# A minibinder against a Bacteroidota DUF2493 domain-containing protein

The binder covers a largely basic surface of the target, a DUF2493 domain-containing protein from Bacteroidota. A loop bearing aromatic and positively charged side chains leads into a helix that presents alanine, proline and lysine, and a neighbouring helix adds arginine and serine.

Target sequence: MINKVIIAGGRDFNDYELLNKEASLFLSEIENGDAVQIVSGGAKGVDSMGERFAEENSLDVIVFPADWTKYGRAAGPKRNAQMAEYATHLLSFWDGKSRGTKSMISLAKKNKIEVKIVAI

Starting binder, 87 residues: MRRRRLRIRPTPEMIRAARRILRAMDEELGIEDVFFDENGEISEEMKEAYAEAVADGEDVPSEATFLDRAIFEAAYYYREELRRRNQ

A model of the two together, with the target as the first chain:
């Protein structure tokens, strides 16, 4: 069994020290002896820093890219839906305003995965 | 890699044709829940994509028009893929 953790947030967020601290804490809180896989949407900002966090902690990472040549304008939305259907947890860095981050949180709740929101 | 947007602006007839194959698309792509919420209205995900497109300067007058164009694009690529498989 694998804890599949989405680390999501805005493209303009660049505070890796905060992300590293909060991700480490979140993983320690869900620690149940099982492996951890980081799930990324492949975007700039939080997604990229989540991938960096996984690399620095020797964690497996899976990236869900938006496929524009298959889904067109629905690519981003479809990618987020796929992530929410795949994952077991969401750690979100949200300023209370980002619409993309709001949508990711909503999808996670719809799929009944565990959600933690870090206010930034 | 930069995203590529389909440059065709669909007519109402093209949009109607795309909507006619929506169920077939959904069976393979699982895309209906991306377009619509549980009430059959535009999904929150597509509303967010619309807002982002407008902020980026795309000439789309409404959420409904954006959704129609998104459905058309998905249908266009789906038909191209089917044509490739059947050649």
């Amino acid at each position: 069994m694998i804890n599949k953790v989405i680390i999501a947030g805005g493209r303009d967020f660049n505070d890796y020290e905060l992300l590293n601290k909060e991700a480490s804490l979140f993983l320690s809180e869900i620690e149940n002896g099982d492996a951890v896989q980081i799930v990324s949407g492949g975007a700039k900002g939080v997604d990229s820093m989540g991938e960096r966090f996984a690399e620095e902690n020797s964690l497996d990472v899976i990236v869900f890219p938006a496929d524009w040549t298959k889904y067109g304008r629905a690519a981003g939305p479809k990618r987020n839906a796929q992530m929410a259907e795949y994952a077991t947890h969401l750690l979100s860095f949200w300023d209370g305003k980002s619409r993309g981050t709001k949508s990711m949180i909503s999808l996670a709740k719809k799929n009944k995965i565990e959600v933690k929101i870090v206010a930034i | 890699m930069r995203r590529r947007r389909l440059r065709i602006r669909p007519t109402p007839e093209m949009i109607r044709a795309a909507r006619r194959i929506l169920r077939a698309m959904d069976e393979e792509l699982g895309i209906e829940d991306v377009f619509f919420d549980e009430n059959g209205e535009i999904s929150e995900e597509m509303k967010e994509a619309y807002a982002e497109a407008v902020a980026d300067g795309e000439d789309v007058p409404s959420e409904a028009t954006f959704l129609d164009r998104a459905i058309f694009e998905a249908a266009y690529y789906y038909r191209e893929e089917l044509r490739r498989r059947n050649q």

All structures and outcomes here are computed rather than measured, so every effect on binding is a prediction.

At the start, binder Glu58, Phe66, Ala70 and Glu73 gather around target Arg73. Binder helix 2 lies against target Tyr71, Ala74, Pro77 and Lys78, while helix 3 reaches target Pro77, Arg99, Ser103 and Leu107. Each candidate makes replacements in the running best, initially the starting binder, and they are carried forward only where stated.

Candidate 1. The p.Arg3Phe/p.Glu48Gln variant seems, in the predictions, to bind the target far less strongly than the running best. Binder Arg3 originally rests on target Trp68, and binder Glu48, in helix 3, on target Arg99 and Ser103. Both lose their charge, but the variant cannot be placed reliably on the target, so its new contacts are unknown.

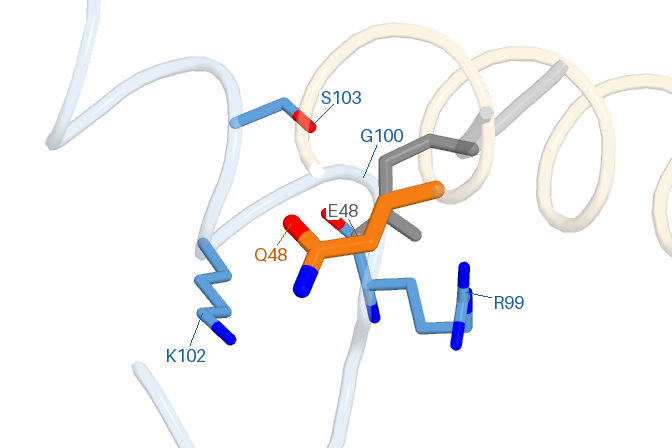
Close-up of p.Glu48Gln overlaid on the earlier pose, with the old side chain gray, the new one orange, and target Arg99, Gly100, Lys102 and Ser103 blue. Here and below, any dashes link polar atoms that lie close in one sampled model; the text follows the consensus of the predictions, so the two can differ.

Candidate 2. The predicted affinity conferred by p.Arg3Leu/p.Glu58Gln trails that of the running best by a wide margin. These binder loop positions supply a contact with target Trp68 and a salt bridge to target Arg73, respectively. No dependable binding arrangement emerges. Neutral glutamine cannot keep the salt bridge, a plausible cost, although losing binder Arg3 may also matter.

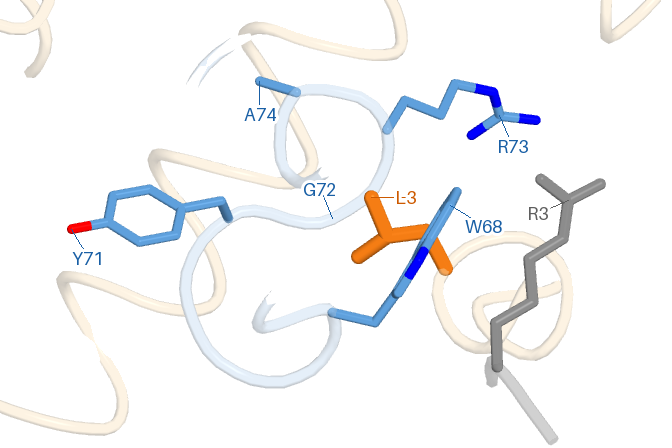
The p.Arg3Leu replacement overlaid on the earlier pose, with target Trp68, Tyr71 and Arg73.

Candidate 3. Under p.Phe36Tyr/p.Glu48Ala/p.Pro61Lys, the interface with the target is expected to become stronger. Binder Ala48 keeps the contact with target Arg99 and gives up target Ser103, while binder loop positions 36 and 61 make no lasting contact before or after. Elsewhere, binder Arg69 settles against target Arg73, binder Leu29 leaves target Tyr71, and binder Ala51 leaves target Arg99. Small, helix-favoring alanine may suit helix 3, but its share is not isolated. All three replacements are carried forward.

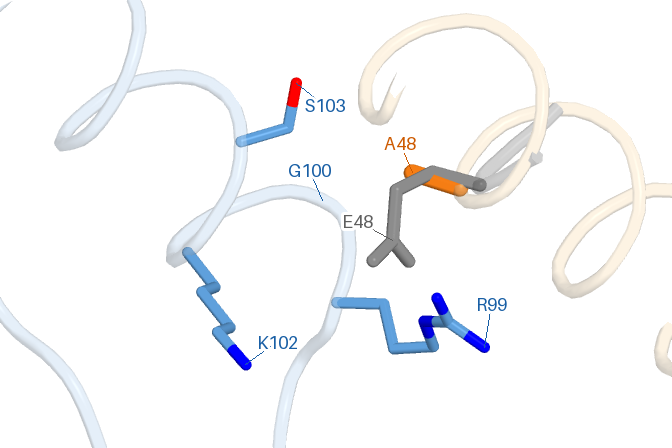
The p.Glu48Ala replacement with target Arg99, Lys102 and Ser103.

Candidate 4. In the p.Met1Gln/p.Ala70Val variant, the modelled interaction with the target is greatly weakened. The binder's first residue, previously without a steady partner, now grazes target Arg11 and Ala43. In helix 4, binder Ala70 only brushes target Arg73, whereas valine presses on target Arg73 and Ala74. Binder Leu29 regains target Tyr71, but binder Met46, Ala49 and Phe66 lose target Ala74, Pro77 and Arg73, respectively. The added bulk may wedge the surrounding surfaces apart.

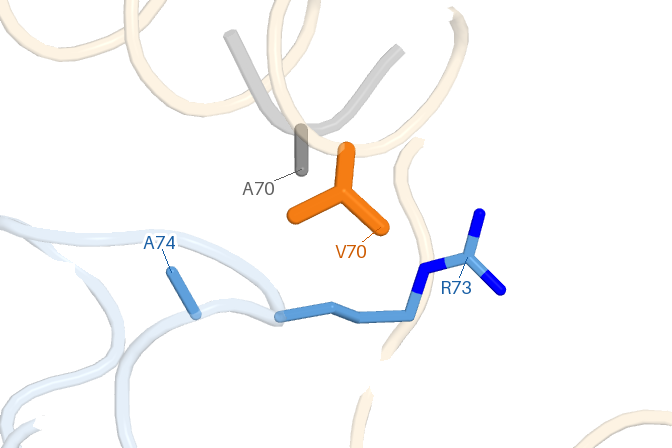
The p.Ala70Val replacement with target Arg73 and Ala74.

Candidate 5. With p.Leu29Asp/p.Val34Asp, the binder's predicted hold on the target loosens sharply. Binder Leu29, in helix 1, makes a backbone hydrogen bond to target Lys78, and binder Val34, in helix 2, covers target Pro77 and Lys78. The variant's placement is uncertain. Even beside a lysine, burying a carboxylate against a proline ring is probably costly.

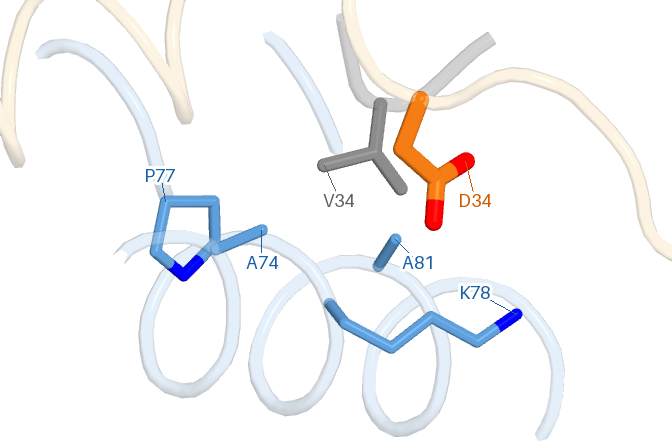
The p.Val34Asp replacement overlaid on the earlier pose, with target Pro77, Lys78 and Ala81.

Candidate 6. Computed binding of the target after p.Met1Gln/p.Ala70Leu deteriorates severely. In the running best, binder Met1 has no steady partner and binder Ala70 just reaches target Arg73. This candidate differs from candidate 4 only in having leucine for valine, and it no longer docks convincingly, which suggests that binder position 70 has little spare room.

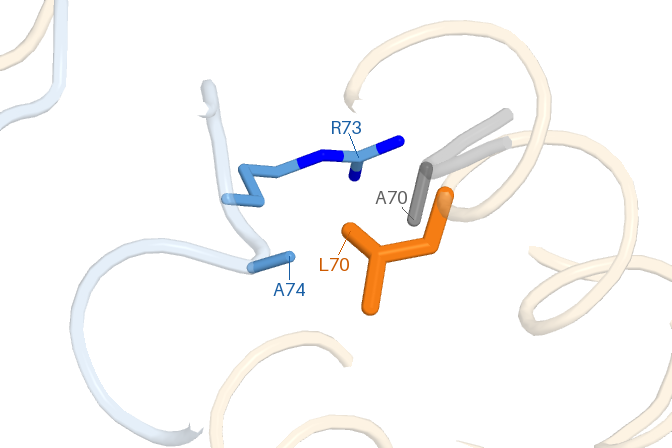
The p.Ala70Leu replacement with target Arg73 and Ala74.

Candidate 7. As modelled, the p.Gly30Asn/p.Glu45Arg/p.Glu52Phe variant seems to bind much less strongly than the running best. Beforehand, binder Gly30 makes a backbone hydrogen bond to target Lys78, binder Glu45 lies on target Pro77 and Leu107, and binder Glu52 forms a salt bridge with target Arg11. The new contacts are unresolved. Trading the helix 3 acids for arginine and phenylalanine may suit this basic surface poorly, and the loop may need glycine's flexibility.

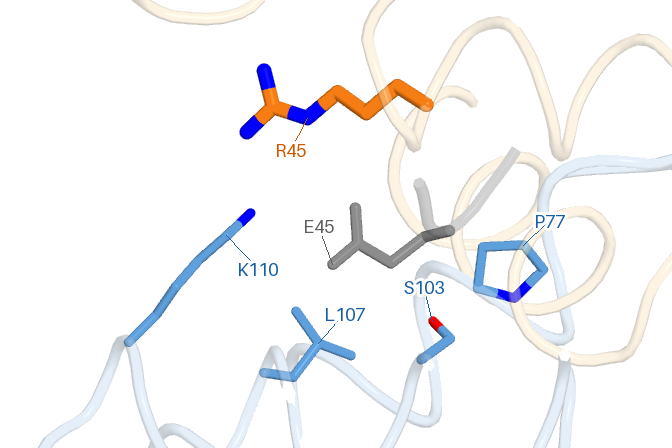
The p.Glu45Arg replacement overlaid on the earlier pose, with target Pro77, Leu107 and Lys110.

Candidate 8. The predicted affinity conferred by p.Leu29Ile/p.Phe35Leu exceeds that of the running best. Binder position 29 exchanges its backbone hydrogen bond to target Lys78 for glancing contact with target Tyr71 and Lys78. Binder Leu35 sits more lightly on target Ala74 than phenylalanine does, and binder Ile31 now closes onto that alanine. A slimmer side chain may let helix 2 seat better, though the two effects cannot be separated. Both replacements join the running best.

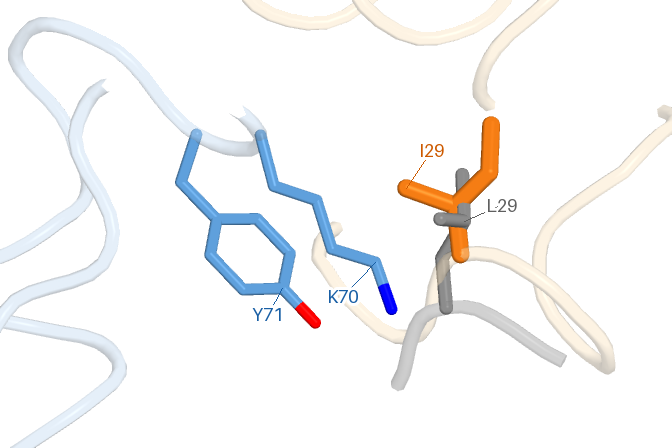
The p.Leu29Ile replacement with target Lys70 and Tyr71.

Candidate 9. Under p.Leu6Glu/p.Ile31Tyr/p.Tyr77His, the interface is expected to become far weaker. Binder Leu6 has no steady target contact, but binder Ile31 fits among target Tyr71, Ala74 and Lys78, and binder Tyr77, in helix 4, leans on target Thr69 and Lys70. No trustworthy complex results. Tyrosine may crowd the isoleucine's niche, histidine offers less packing surface, and the new glutamate could disturb the binder's fold.

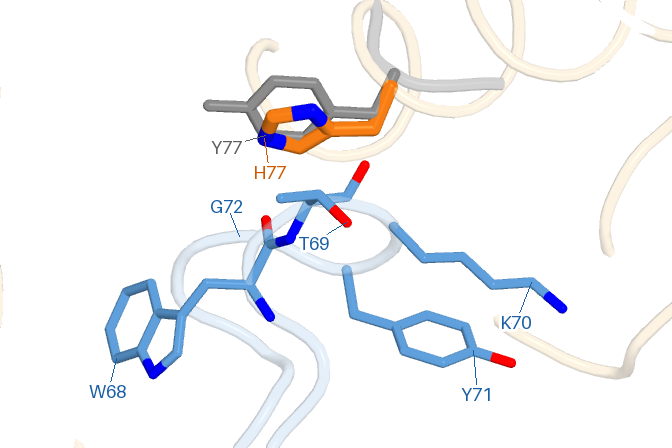
The p.Tyr77His replacement overlaid on the earlier pose, with target Trp68, Thr69 and Lys70.

Candidate 10. In the p.Ala48Glu/p.Arg79Leu variant, the computed interaction is weakened. Binder position 79, in helix 4, makes no steady contact in either form. Restored binder Glu48 keeps target Arg99 and adds target Ser103, yet binder Glu52 and Asp56 lose their salt bridges to target Arg11. The longer side chain may shift helix 3, so that a local gain costs charge pairing farther along.

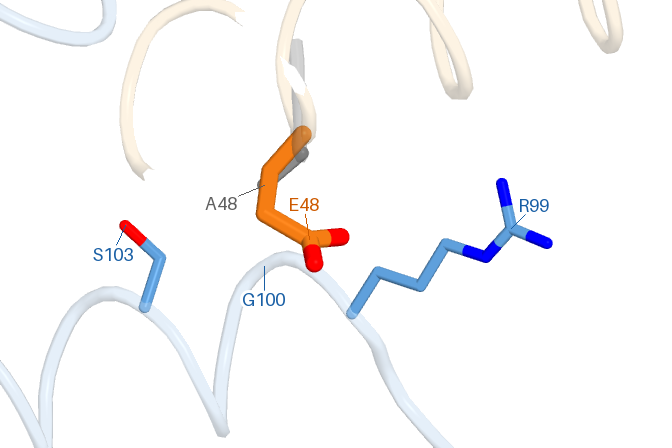
The p.Ala48Glu replacement with target Arg99, Gly100 and Ser103.

Candidate 11. With p.Ala70Val/p.Glu73Trp, the binder's modelled hold loosens greatly. Both helix 4 positions face target Arg73. Binder Glu73 forms a salt bridge with that arginine, hydrogen-bonds to its backbone and also lies against target Gly72. The variant has no reliable placement. Tryptophan cannot reproduce the carboxylate's interactions, and valine may add crowding.

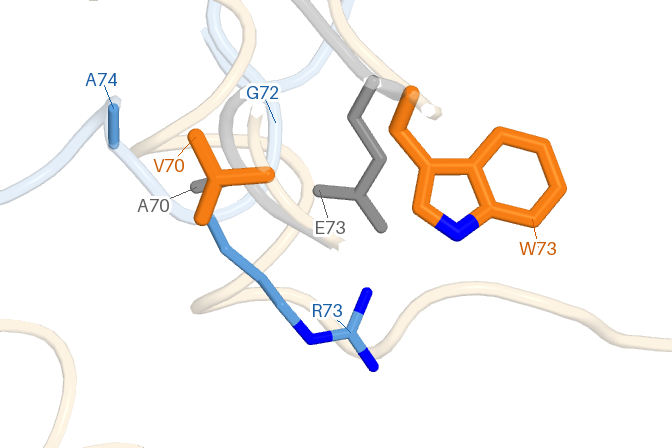
The p.Ala70Val/p.Glu73Trp replacements overlaid on the earlier pose, with target Gly72, Arg73 and Ala74.

Candidate 12. Predicted binding after p.Val34Pro/p.Glu63Phe deteriorates steeply. Binder Val34 ordinarily covers target Pro77 and Lys78, whereas binder Glu63, in helix 4, only skims target Arg99. Where the variant sits is unclear. Proline lacks an amide hydrogen and may distort helix 2, although removing an acid near a target arginine could contribute too.

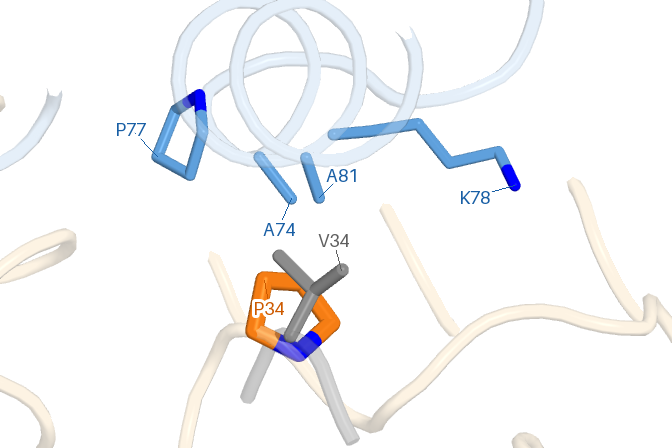
The p.Val34Pro replacement with target Ala74, Pro77 and Lys78.

Candidate 13. The p.Ala48Glu/p.Lys61Pro variant, which restores two starting residues, seems by computation to bind far less strongly than the running best. Binder position 48 turns from target Arg99 to form a salt bridge with target Lys102, while binder position 61 still lacks a steady partner. Binder Glu52 and Asp56 again lose contacts with target Arg11. The parallel with candidate 10 points to the glutamate, and the larger drop may reflect proline constraining the loop.

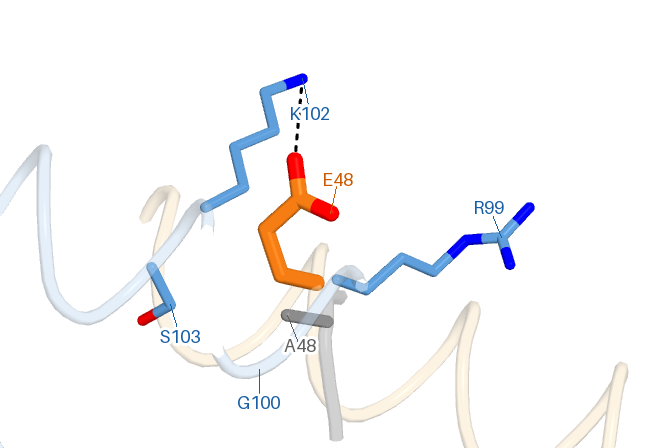
The p.Ala48Glu replacement with target Arg99, Lys102 and Ser103.

Candidate 14. The expected affinity conferred by p.Glu58Leu/p.Glu73Ser falls far behind that of the running best. Both binder glutamates, one in a loop and one in helix 4, pair with target Arg73. No well-defined complex is obtained. Without these acids, the target arginine would face binder Arg69 with little compensating negative charge, which is probably unfavorable.

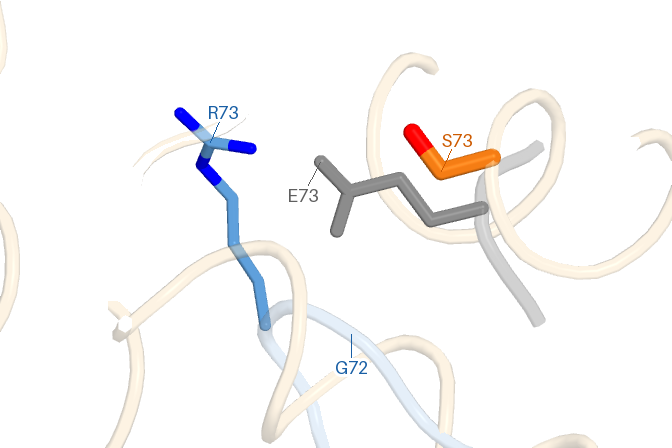
The p.Glu73Ser replacement overlaid on the earlier pose, with target Gly72 and Arg73.

Candidate 15. Under p.Glu44Tyr/p.Glu73Trp, the interface is predicted to become much weaker. Binder Glu44, in helix 3, has only marginal contact with target Arg99 and Ser103, while binder Glu73 grips target Arg73. The new contacts cannot be assigned. Losing that grip is the likelier cause, since this time binder Ala70 is intact, but the tyrosine cannot be excluded.

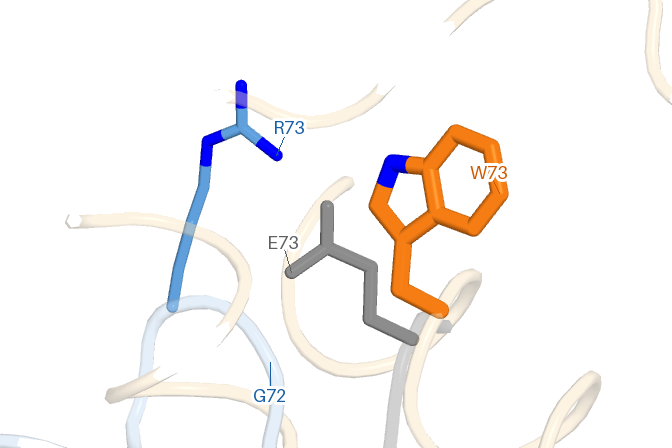
The p.Glu73Trp replacement overlaid on the earlier pose, with target Gly72 and Arg73.

Candidate 16. In the p.Ile31Thr/p.Ala48Glu/p.Glu73Asn variant, the modelled interaction is severely weakened. No binding geometry is secure, so only the old contacts offer clues. Threonine has less nonpolar surface for target Tyr71, Ala74 and Lys78, and glutamate restores bulk beside target Arg99. Asparagine can hydrogen-bond, but it is shorter than glutamate and lacks the charge to pair with target Arg73. Any of these could contribute.

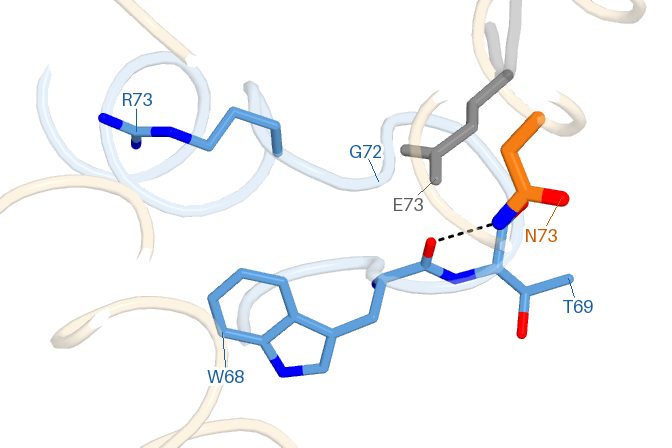
The p.Glu73Asn replacement with target Trp68, Thr69, Gly72 and Arg73.

Candidate 17. With p.Glu45Ala/p.Thr65Asp, the binder's predicted hold on the target tightens. Binder Glu45 lies on target Leu107 and forms a salt bridge with target Lys110; alanine gives up both and rests on target Pro77. Binder position 65, in helix 4, has no lasting contact before or after. Compact nonpolar packing may outweigh the salt bridge, while aspartate preserves the binder's net charge, but neither effect is isolated. Both replacements are kept.

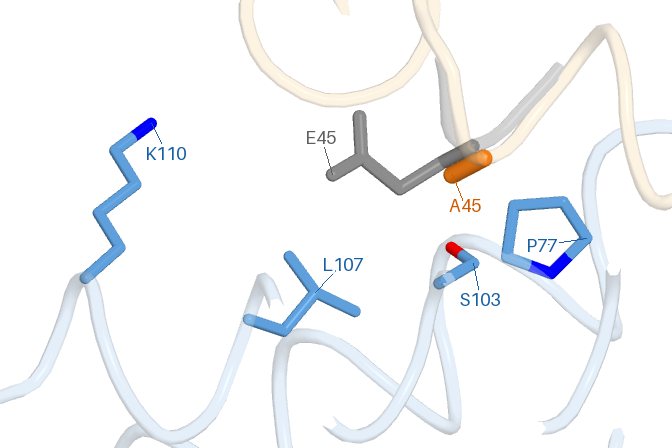
The p.Glu45Ala replacement with target Pro77, Leu107 and Lys110.

Candidate 18. Computed binding after p.Glu63Arg/p.Arg69Lys/p.Glu73Ser deteriorates greatly. In helix 4 of the running best, Glu63 skims target Arg99, binder Arg69 lies against target Arg73 despite their like charges, and binder Glu73 pairs with that same arginine. The variant cannot be positioned with confidence. It removes the pairing and makes the helix more positive, which probably repels this surface.

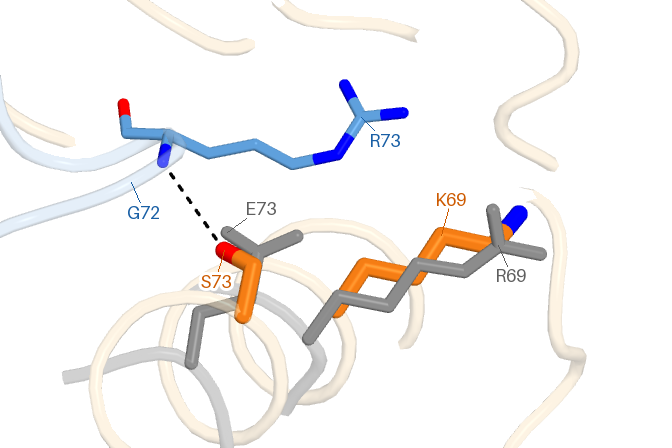
The p.Arg69Lys/p.Glu73Ser replacements with target Gly72 and Arg73.

The overall best is candidate 17, which carries p.Leu29Ile/p.Phe35Leu/p.Phe36Tyr/p.Glu45Ala/p.Glu48Ala/p.Pro61Lys/p.Thr65Asp. It is predicted to bind far better than the starting design, and its interface is modelled with confidence.

Final binder: MRRRRLRIRPTPEMIRAARRILRAMDEEIGIEDVLYDENGEISEAMKAAYAEAVADGEDVKSEADFLDRAIFEAAYYYREELRRRNQ

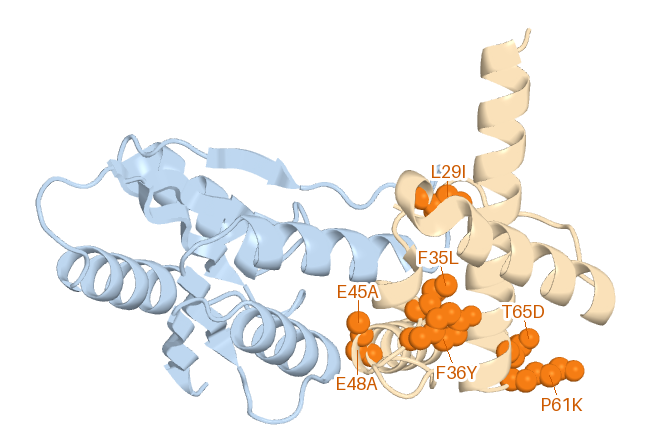
The whole final complex, with the target pale blue, the binder pale orange and side chains that differ from the start as orange spheres.

The predictions favor acids placed where they can pair with the target's arginines: binder Glu58 and Glu73 at target Arg73, and binder Asp56 at target Arg11. Every candidate that replaces binder Glu73 fares far worse, although each also carries other changes. Binder Phe66 and a small Ala70 complete the seat for target Arg73, and aromatic binder Tyr77 covers target Thr69 and Lys70.

Against target Tyr71, Ala74, Pro77 and Lys78, the predictions favor modest nonpolar side chains, namely binder Ile31, Val34 and Met46, with binder Gly30 supplying a backbone hydrogen bond. Along helix 3, the favored design presents alanines at 45 and 49 to target Pro77, and at 48 to target Arg99.

As far as combined replacements can show, the changes to avoid in the binder are neutral residues at 58 and 73, extra bulk at 70, tyrosine or threonine at 31, aspartate or proline at 34, and a return to glutamate at 48. Even on this basic surface, a new salt bridge or packing contact appears to be a poor trade when it displaces others nearby.